The binder covers a mostly helical surface on a bacterial DUF305 domain-containing protein. Nonpolar side chains run along this surface, bordered by acidic and polar residues, with a loop at one end. All structures and effects described here are computed, and none has been confirmed by experiment.

Target sequence: MNIRTHTHRLLILGSLVLFGACASGTPAAKRPLTPAQMAALDGGIPPYTAADVSFMQGMIGHHAQAVTMSSFAEANGASSEVKVLAGRISVAQTDEIAFMQSWLRTRKKEVPSGNMEQMAHAHHAGMDMGAAQTGAASAMMPGMLTPAQMDTLKVAKGGAFDWYFLTFMIQHHRGAINMVDELMSAKGSANDDDVFKFVSDVVADQSTEIDRMELLLRTRPKP

Starting binder, 63 residues: MSIEEQAKKIFKGLETDEEKEYALKTFKEKQPEIKGELGAMKIALKIIKEAREFGKLKKLLKK

The binder meets the target through its first and third helices. Below, residues numbered up to 63 are the binder's, and higher numbers are the target's. Each trial is compared with the working design, the best so far.

## Trial 1

I10E, K12Q, G13N and E33N come first. I10 rests against D181, K12 grazes S185 and K187, G13 forms a backbone hydrogen bond with G188, and E33 has no lasting contact. The set is predicted to diminish binding sharply, leaving no reliable pose. A glutamate beside D181 may be repelled, and asparagine may crowd the target's loop.

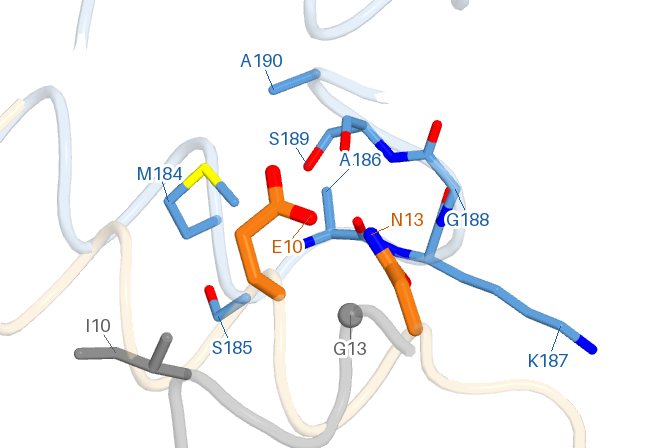
G13N and I10E on the earlier pose near target M184, S185 and G188, with old side chains gray, new ones orange and target residues blue. The close-ups each come from a single predicted structure, whose polar contacts are dashed; some don't hold up in repeat predictions, and the text doesn't count them.

## Trial 2

I10E returns with E5L, M41L and G55K. I10 touches D181 and M41 lies against V180, D181 and V203, while E5 and G55 make no regular contact. Predicted binding falls steeply, and the binder cannot be placed with confidence. The acid near D181 is again a suspect, though branched leucine may also fit poorly where methionine bends into place.

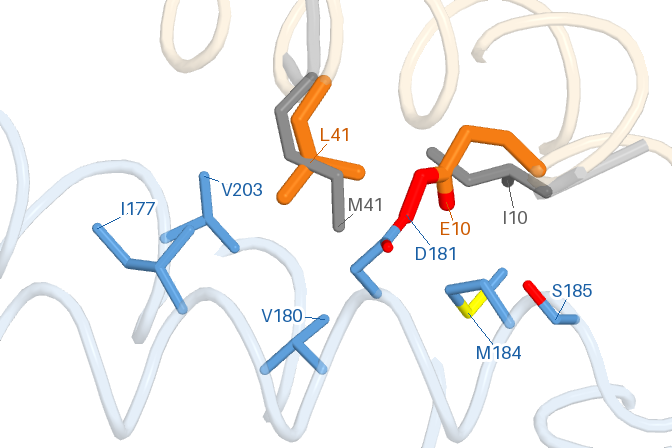
M41L and I10E near target V180, D181 and V203.

## Trial 3

Q31A, in the second helix, and A44I, in the third, replace residues with no consistent target contact. The pair is predicted to boost binding and joins the working design. Neither new residue engages the target, but Q6 gains a hydrogen bond to D181 and I10 reaches M184, while L38 leaves I177. The benefit is probably indirect, perhaps through the way the binder's helices settle together.

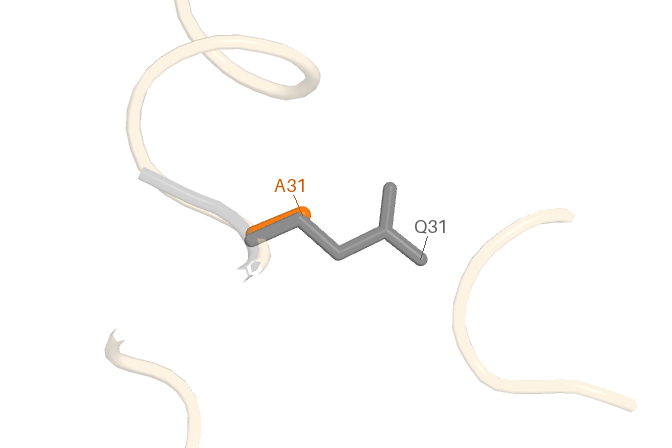
Q31A with the old binder laid onto the new pose, and no target residue close enough to draw.

## Trial 4

This trial combines K9P, G13R, L38I and L60K. K9 forms salt bridges with D181 and E182 and touches S185, G13 bonds to G188, L38 sits against S207 and I210, and L60 is off the interface. A large loss of binding is predicted, with no dependable pose. Proline removes the positive charge and tends to break helices, and arginine may be too bulky at position 13.

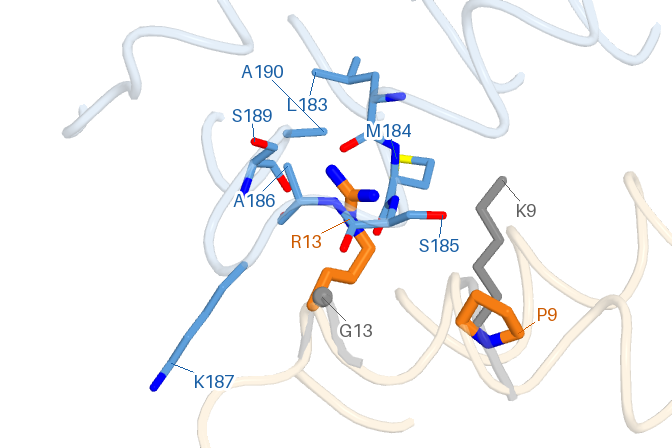
G13R and K9P on the earlier pose, near target M184, S185 and K187.

## Trial 5

K9R and M41E alter the partner of D181 and E182 and the methionine over V180, D181 and V203. They come with E15K, at a loop residue hydrogen-bonded to N191, and K63Y, at the noncontacting terminus. Together they are expected to diminish binding greatly, and the pose becomes uncertain. M41E is a plausible cause, since it would put an acid between two valines and beside an aspartate.

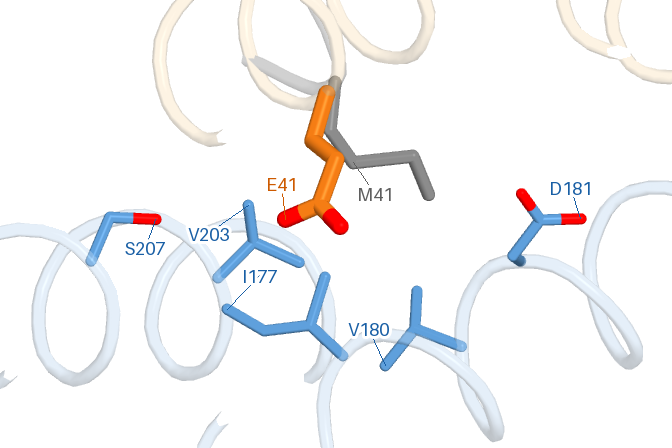
M41E on the earlier pose, near target V180, D181 and V203.

## Trial 6

The substitutions are E15S, L38E, L45V and I48K. E15 bonds to N191, L38 touches S207 and I210, and L45 and I48 both cover M184 and F196, with L45 also reaching V203. Modelled binding is much weaker. The binder adopts a different pose, in which V45 touches A204 and the other new residues have no stable contact. Charging two nonpolar positions while shrinking a third probably undoes the third helix's hydrophobic face.

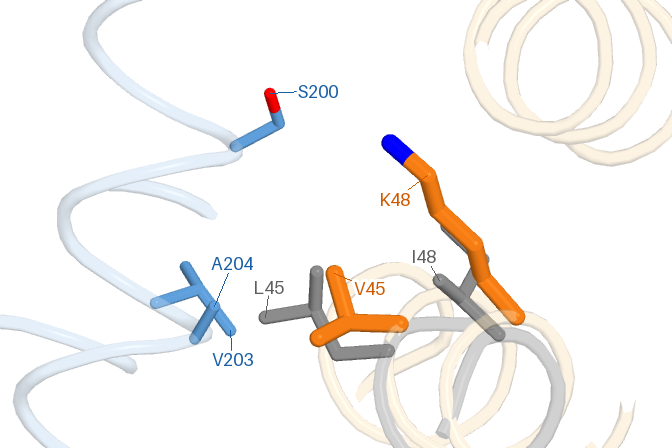
L45V and I48K with the old binder laid onto the new pose, near target S200, V203 and A204.

## Trial 7

L38S and M41I change the leucine on S207 and I210 and the methionine on V180, D181 and V203. The prediction is diminished binding. S38 only brushes S207 and D211, and I41 keeps V203 alone. The K9–D181, E15–N191 and I48–M184 contacts also disappear. Shorter side chains seem unable to span this part of the interface.

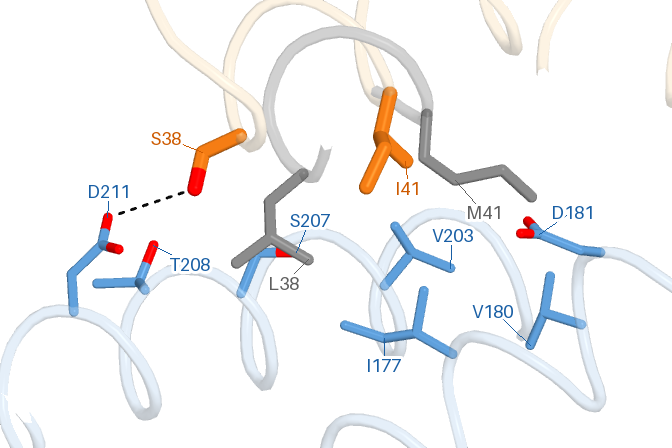
M41I and L38S near target V180, V203, S207 and D211.

## Trial 8

Next are K9M, E15Q, L45F and K56R. K9 pairs with D181 and E182, E15 bonds to N191, L45 covers M184, F196 and V203, and K56 skims D193. These are predicted to diminish binding. F45 adds V199 and S200, but the pose shifts, taking L38 off I210 and M41 off V180 and D181. M9 touches D181 without a salt bridge, Q15 loses the N191 bond and R56 makes no lasting contact. The ring may gain its contacts at its neighbours' expense.

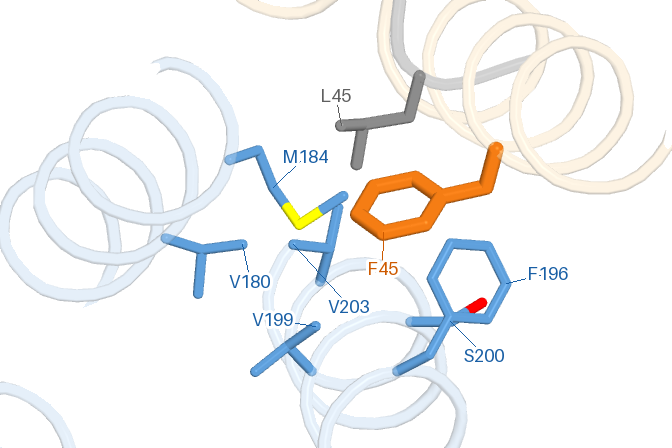
L45F near target M184, F196, V199, S200 and V203.

## Trial 9

K9T, L45M, R52K and K63R are tried together. K9 pairs with the target's acids, L45 covers M184, F196 and V203, R52 hydrogen-bonds to N191 and the backbone of S189 and A190, and K63 is free. Computed binding drops heavily. M45 adds V199 and S200, and K56 gains a salt bridge with D193. However, T9 keeps only S185, K52 loses S189, and the E15–N191 bond goes. The lost polar interactions may outweigh these gains.

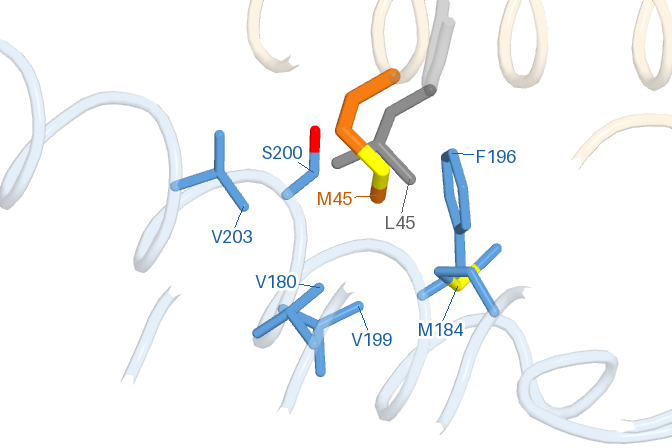
L45M near target M184, F196, V199 and V203.

## Trial 10

E15D, M41L, L45I and K49R are all chemically conservative. E15 bonds to N191, M41 touches V180, D181 and V203, L45 touches M184, F196 and V203, and K49 lies along F196. The combination is predicted to diminish binding severely. R49 retains F196, but D15 trades N191 for a backbone hydrogen bond with K187, L41 keeps only V203, and I45 loses M184. Length and branching appear to matter even when chemistry is preserved.

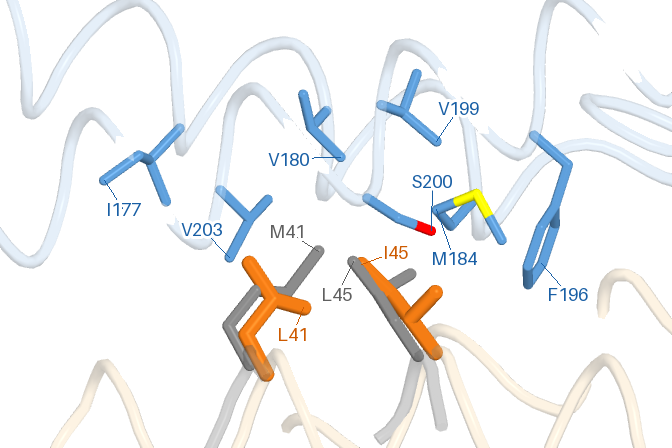
L45I and M41L near target V180, M184, F196 and V203.

## Trial 11

K42R replaces a lysine resting on A204, and L45I again changes the leucine on M184, F196 and V203. Binding is expected to weaken. R42 makes only glancing contacts around A204, I45 exchanges M184 for S200, and both E15 and R52 lose their hydrogen bonds to N191. Isoleucine branches close to the backbone, which may explain why it misses M184 here as in trial 10.

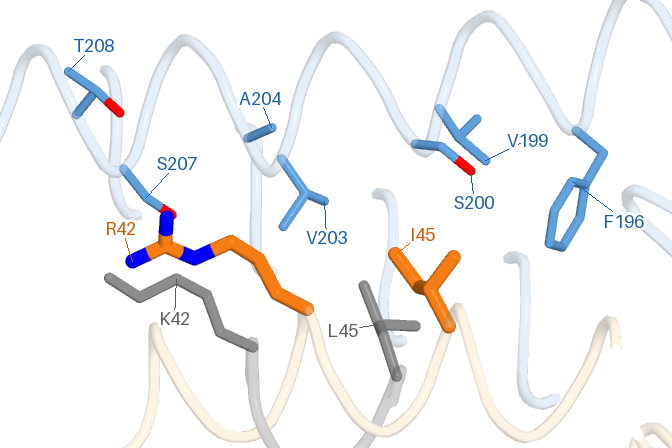
L45I and K42R near target F196, S200, V203 and A204.

## Trial 12

K9R returns with A40L, F54E and G55E. K9 pairs with D181 and E182 and touches S185, while the other three residues have no regular target contact. This set is predicted to boost binding, and all four substitutions enter the working design.

R9 keeps the D181 salt bridge, gives up E182 and hydrogen-bonds to S185, while M41 gains I177. L40, E54 and E55 stay off the interface. Arginine's broad charged tip suits an acid with a hydroxyl nearby, and replacing G55 may steady the helix, but no single substitution can be credited. The loss in trial 5 now seems more likely to come from K9R's companions.

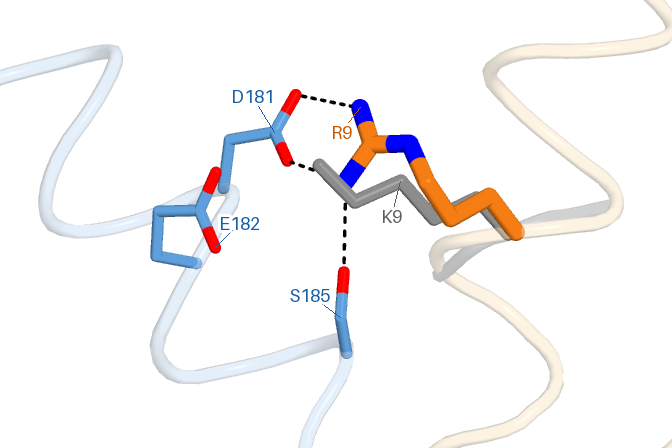
K9R near target D181, E182 and S185.

## Trial 13

I10E, G13K, E15G and L38F all fall on contact positions. I10 touches D181 and M184, G13 and E15 meet G188, E15 also bonds to N191, and L38 lies on S207 and I210. The predicted loss of binding is large, and no trustworthy pose emerges. As in earlier trials, an acid at position 10 and a side chain at position 13 are likely liabilities, leaving the phenylalanine's own effect unclear.

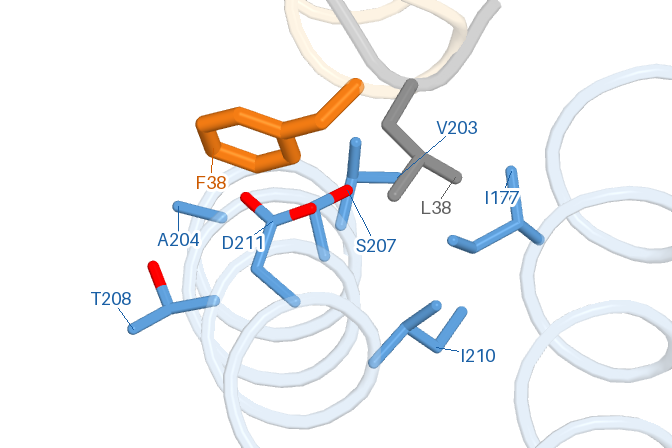
L38F on the earlier pose, near target A204, S207 and I210.

## Trial 14

Here I10E accompanies M41L, L45I and K49R. I10 touches D181 and M184, M41 now covers I177, V180 and D181, L45 covers M184, F196 and V203, and K49 lies on F196. They are predicted to diminish binding drastically, with the binder's placement unresolved. The last three substitutions still gave a pose in trial 10, which points to I10E as an added burden, although the rest of the sequence also differs.

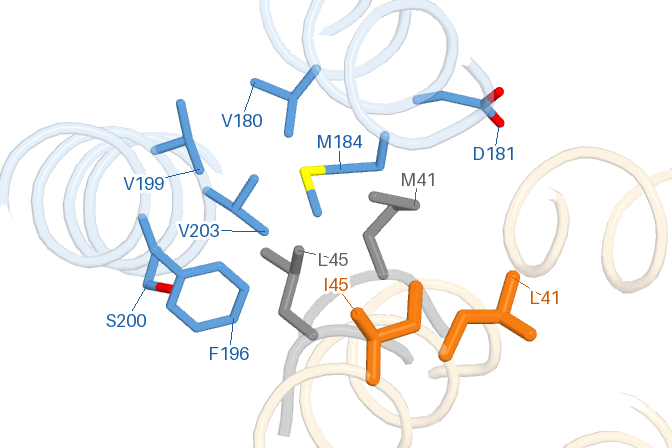
L45I and M41L on the earlier pose, near target V180, M184, F196 and V203.

## Trial 15

R9K is combined with E15R, L38I and R52H. R9 bonds to D181 and S185, E15 meets G188 and N191, L38 touches S207 and I210, and R52 grips S189, A190 and N191. Modelled binding declines sharply, without a credible pose. Lysine served at position 9 before, so suspicion falls more on the others. Histidine may be too short to reach the loop, and E15R reverses a charge beside it.

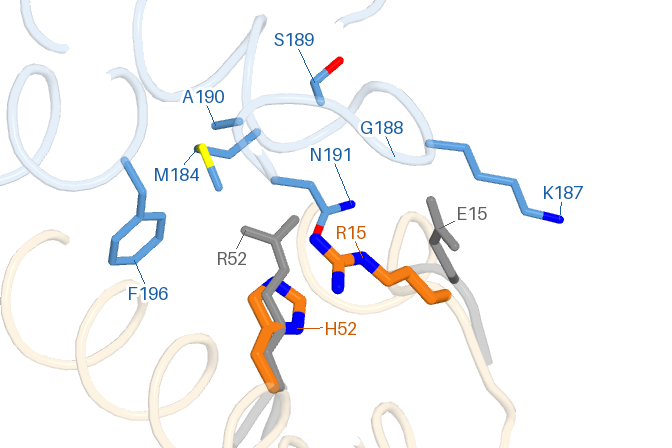
R52H and E15R on the earlier pose, near target G188, S189, A190 and N191.

## Trial 16

L45Y and K49L change two residues that touch F196, with L45 also on M184 and V203. The pair is expected to diminish binding substantially. L49 stays on F196, but Y45 exchanges it for S200. R9 loses its bonds to D181 and S185, I10 leaves D181, and E53 comes close to the like-charged D193. The bulky tyrosine may lever the binder out of its seat.

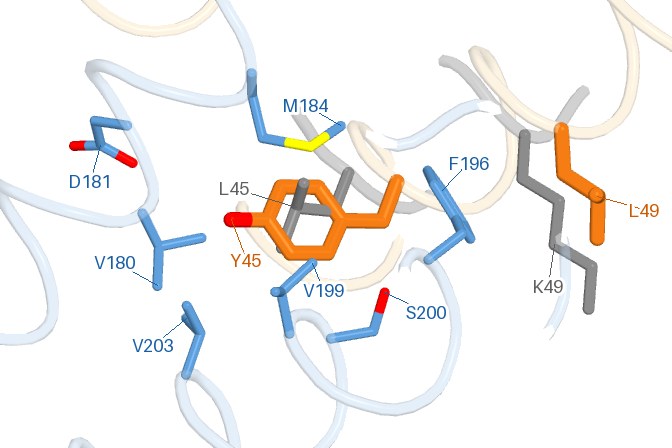
L45Y and K49L near target M184, F196, S200 and V203.

## Trial 17

Q6R replaces the glutamine hydrogen-bonded to D181, and L45N replaces the leucine on M184, F196 and V203. Predicted binding is far weaker. R6 forms a salt bridge with D181, but R9 loses its bonds to D181 and S185. N45 touches F196 and hydrogen-bonds to S200 while abandoning M184 and V203. The arginines may compete for one acid, and a polar amide is probably a poor cover for this nonpolar patch.

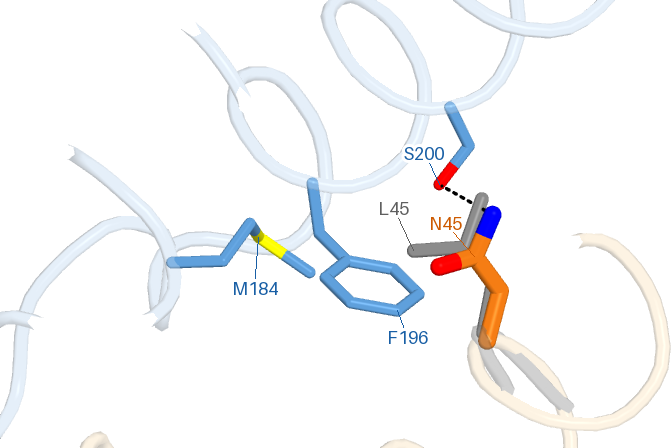
L45N with the old binder laid onto the new pose, near target M184, F196 and S200.

## The resulting design

The best design is the one from trial 12, carrying K9R, Q31A, A40L, A44I, F54E and G55E. It is predicted to bind far better than the starting binder, and its interface is modelled with confidence. Of the six substituted residues, only R9 makes steady contact with the target.

Final sequence: MSIEEQAKRIFKGLETDEEKEYALKTFKEKAPEIKGELGLMKIILKIIKEAREEEKLKKLLKK

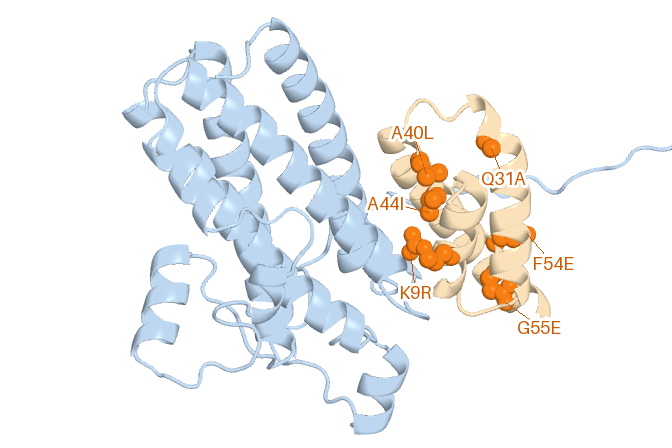
The whole final complex, with the target pale blue, the binder pale orange and side chains that differ from the start as orange spheres.

## What this target favors

The predictions favor a nonpolar stripe on the binder's third helix: L38 against S207 and I210, flexible M41 over I177, V180 and D181, and L45 and I48 on M184 and F196. L45 also reaches V203, and K49 lies along F196. Every variant that replaces L38, M41 or L45 fares worse, even when the new residue gains contacts.

Around this stripe, the models favor complementary polar groups. D181 takes a hydrogen bond from Q6 and a salt bridge from arginine or lysine at position 9, with nonpolar I10 alongside, and E37 pairs with R174. The target's loop is best met by glycine at position 13 against G188, E15 at N191, and the long R52 reaching S189, A190 and N191.

The predictions argue against acids at positions 10 and 41, side chains at 13, loss of the positive charge at 9, and charged, polar or aromatic replacements in the stripe. Because substitutions always come in groups, these individual preferences are inferences. Both predicted gains preserve the stripe and come with changes mostly outside the contact surface.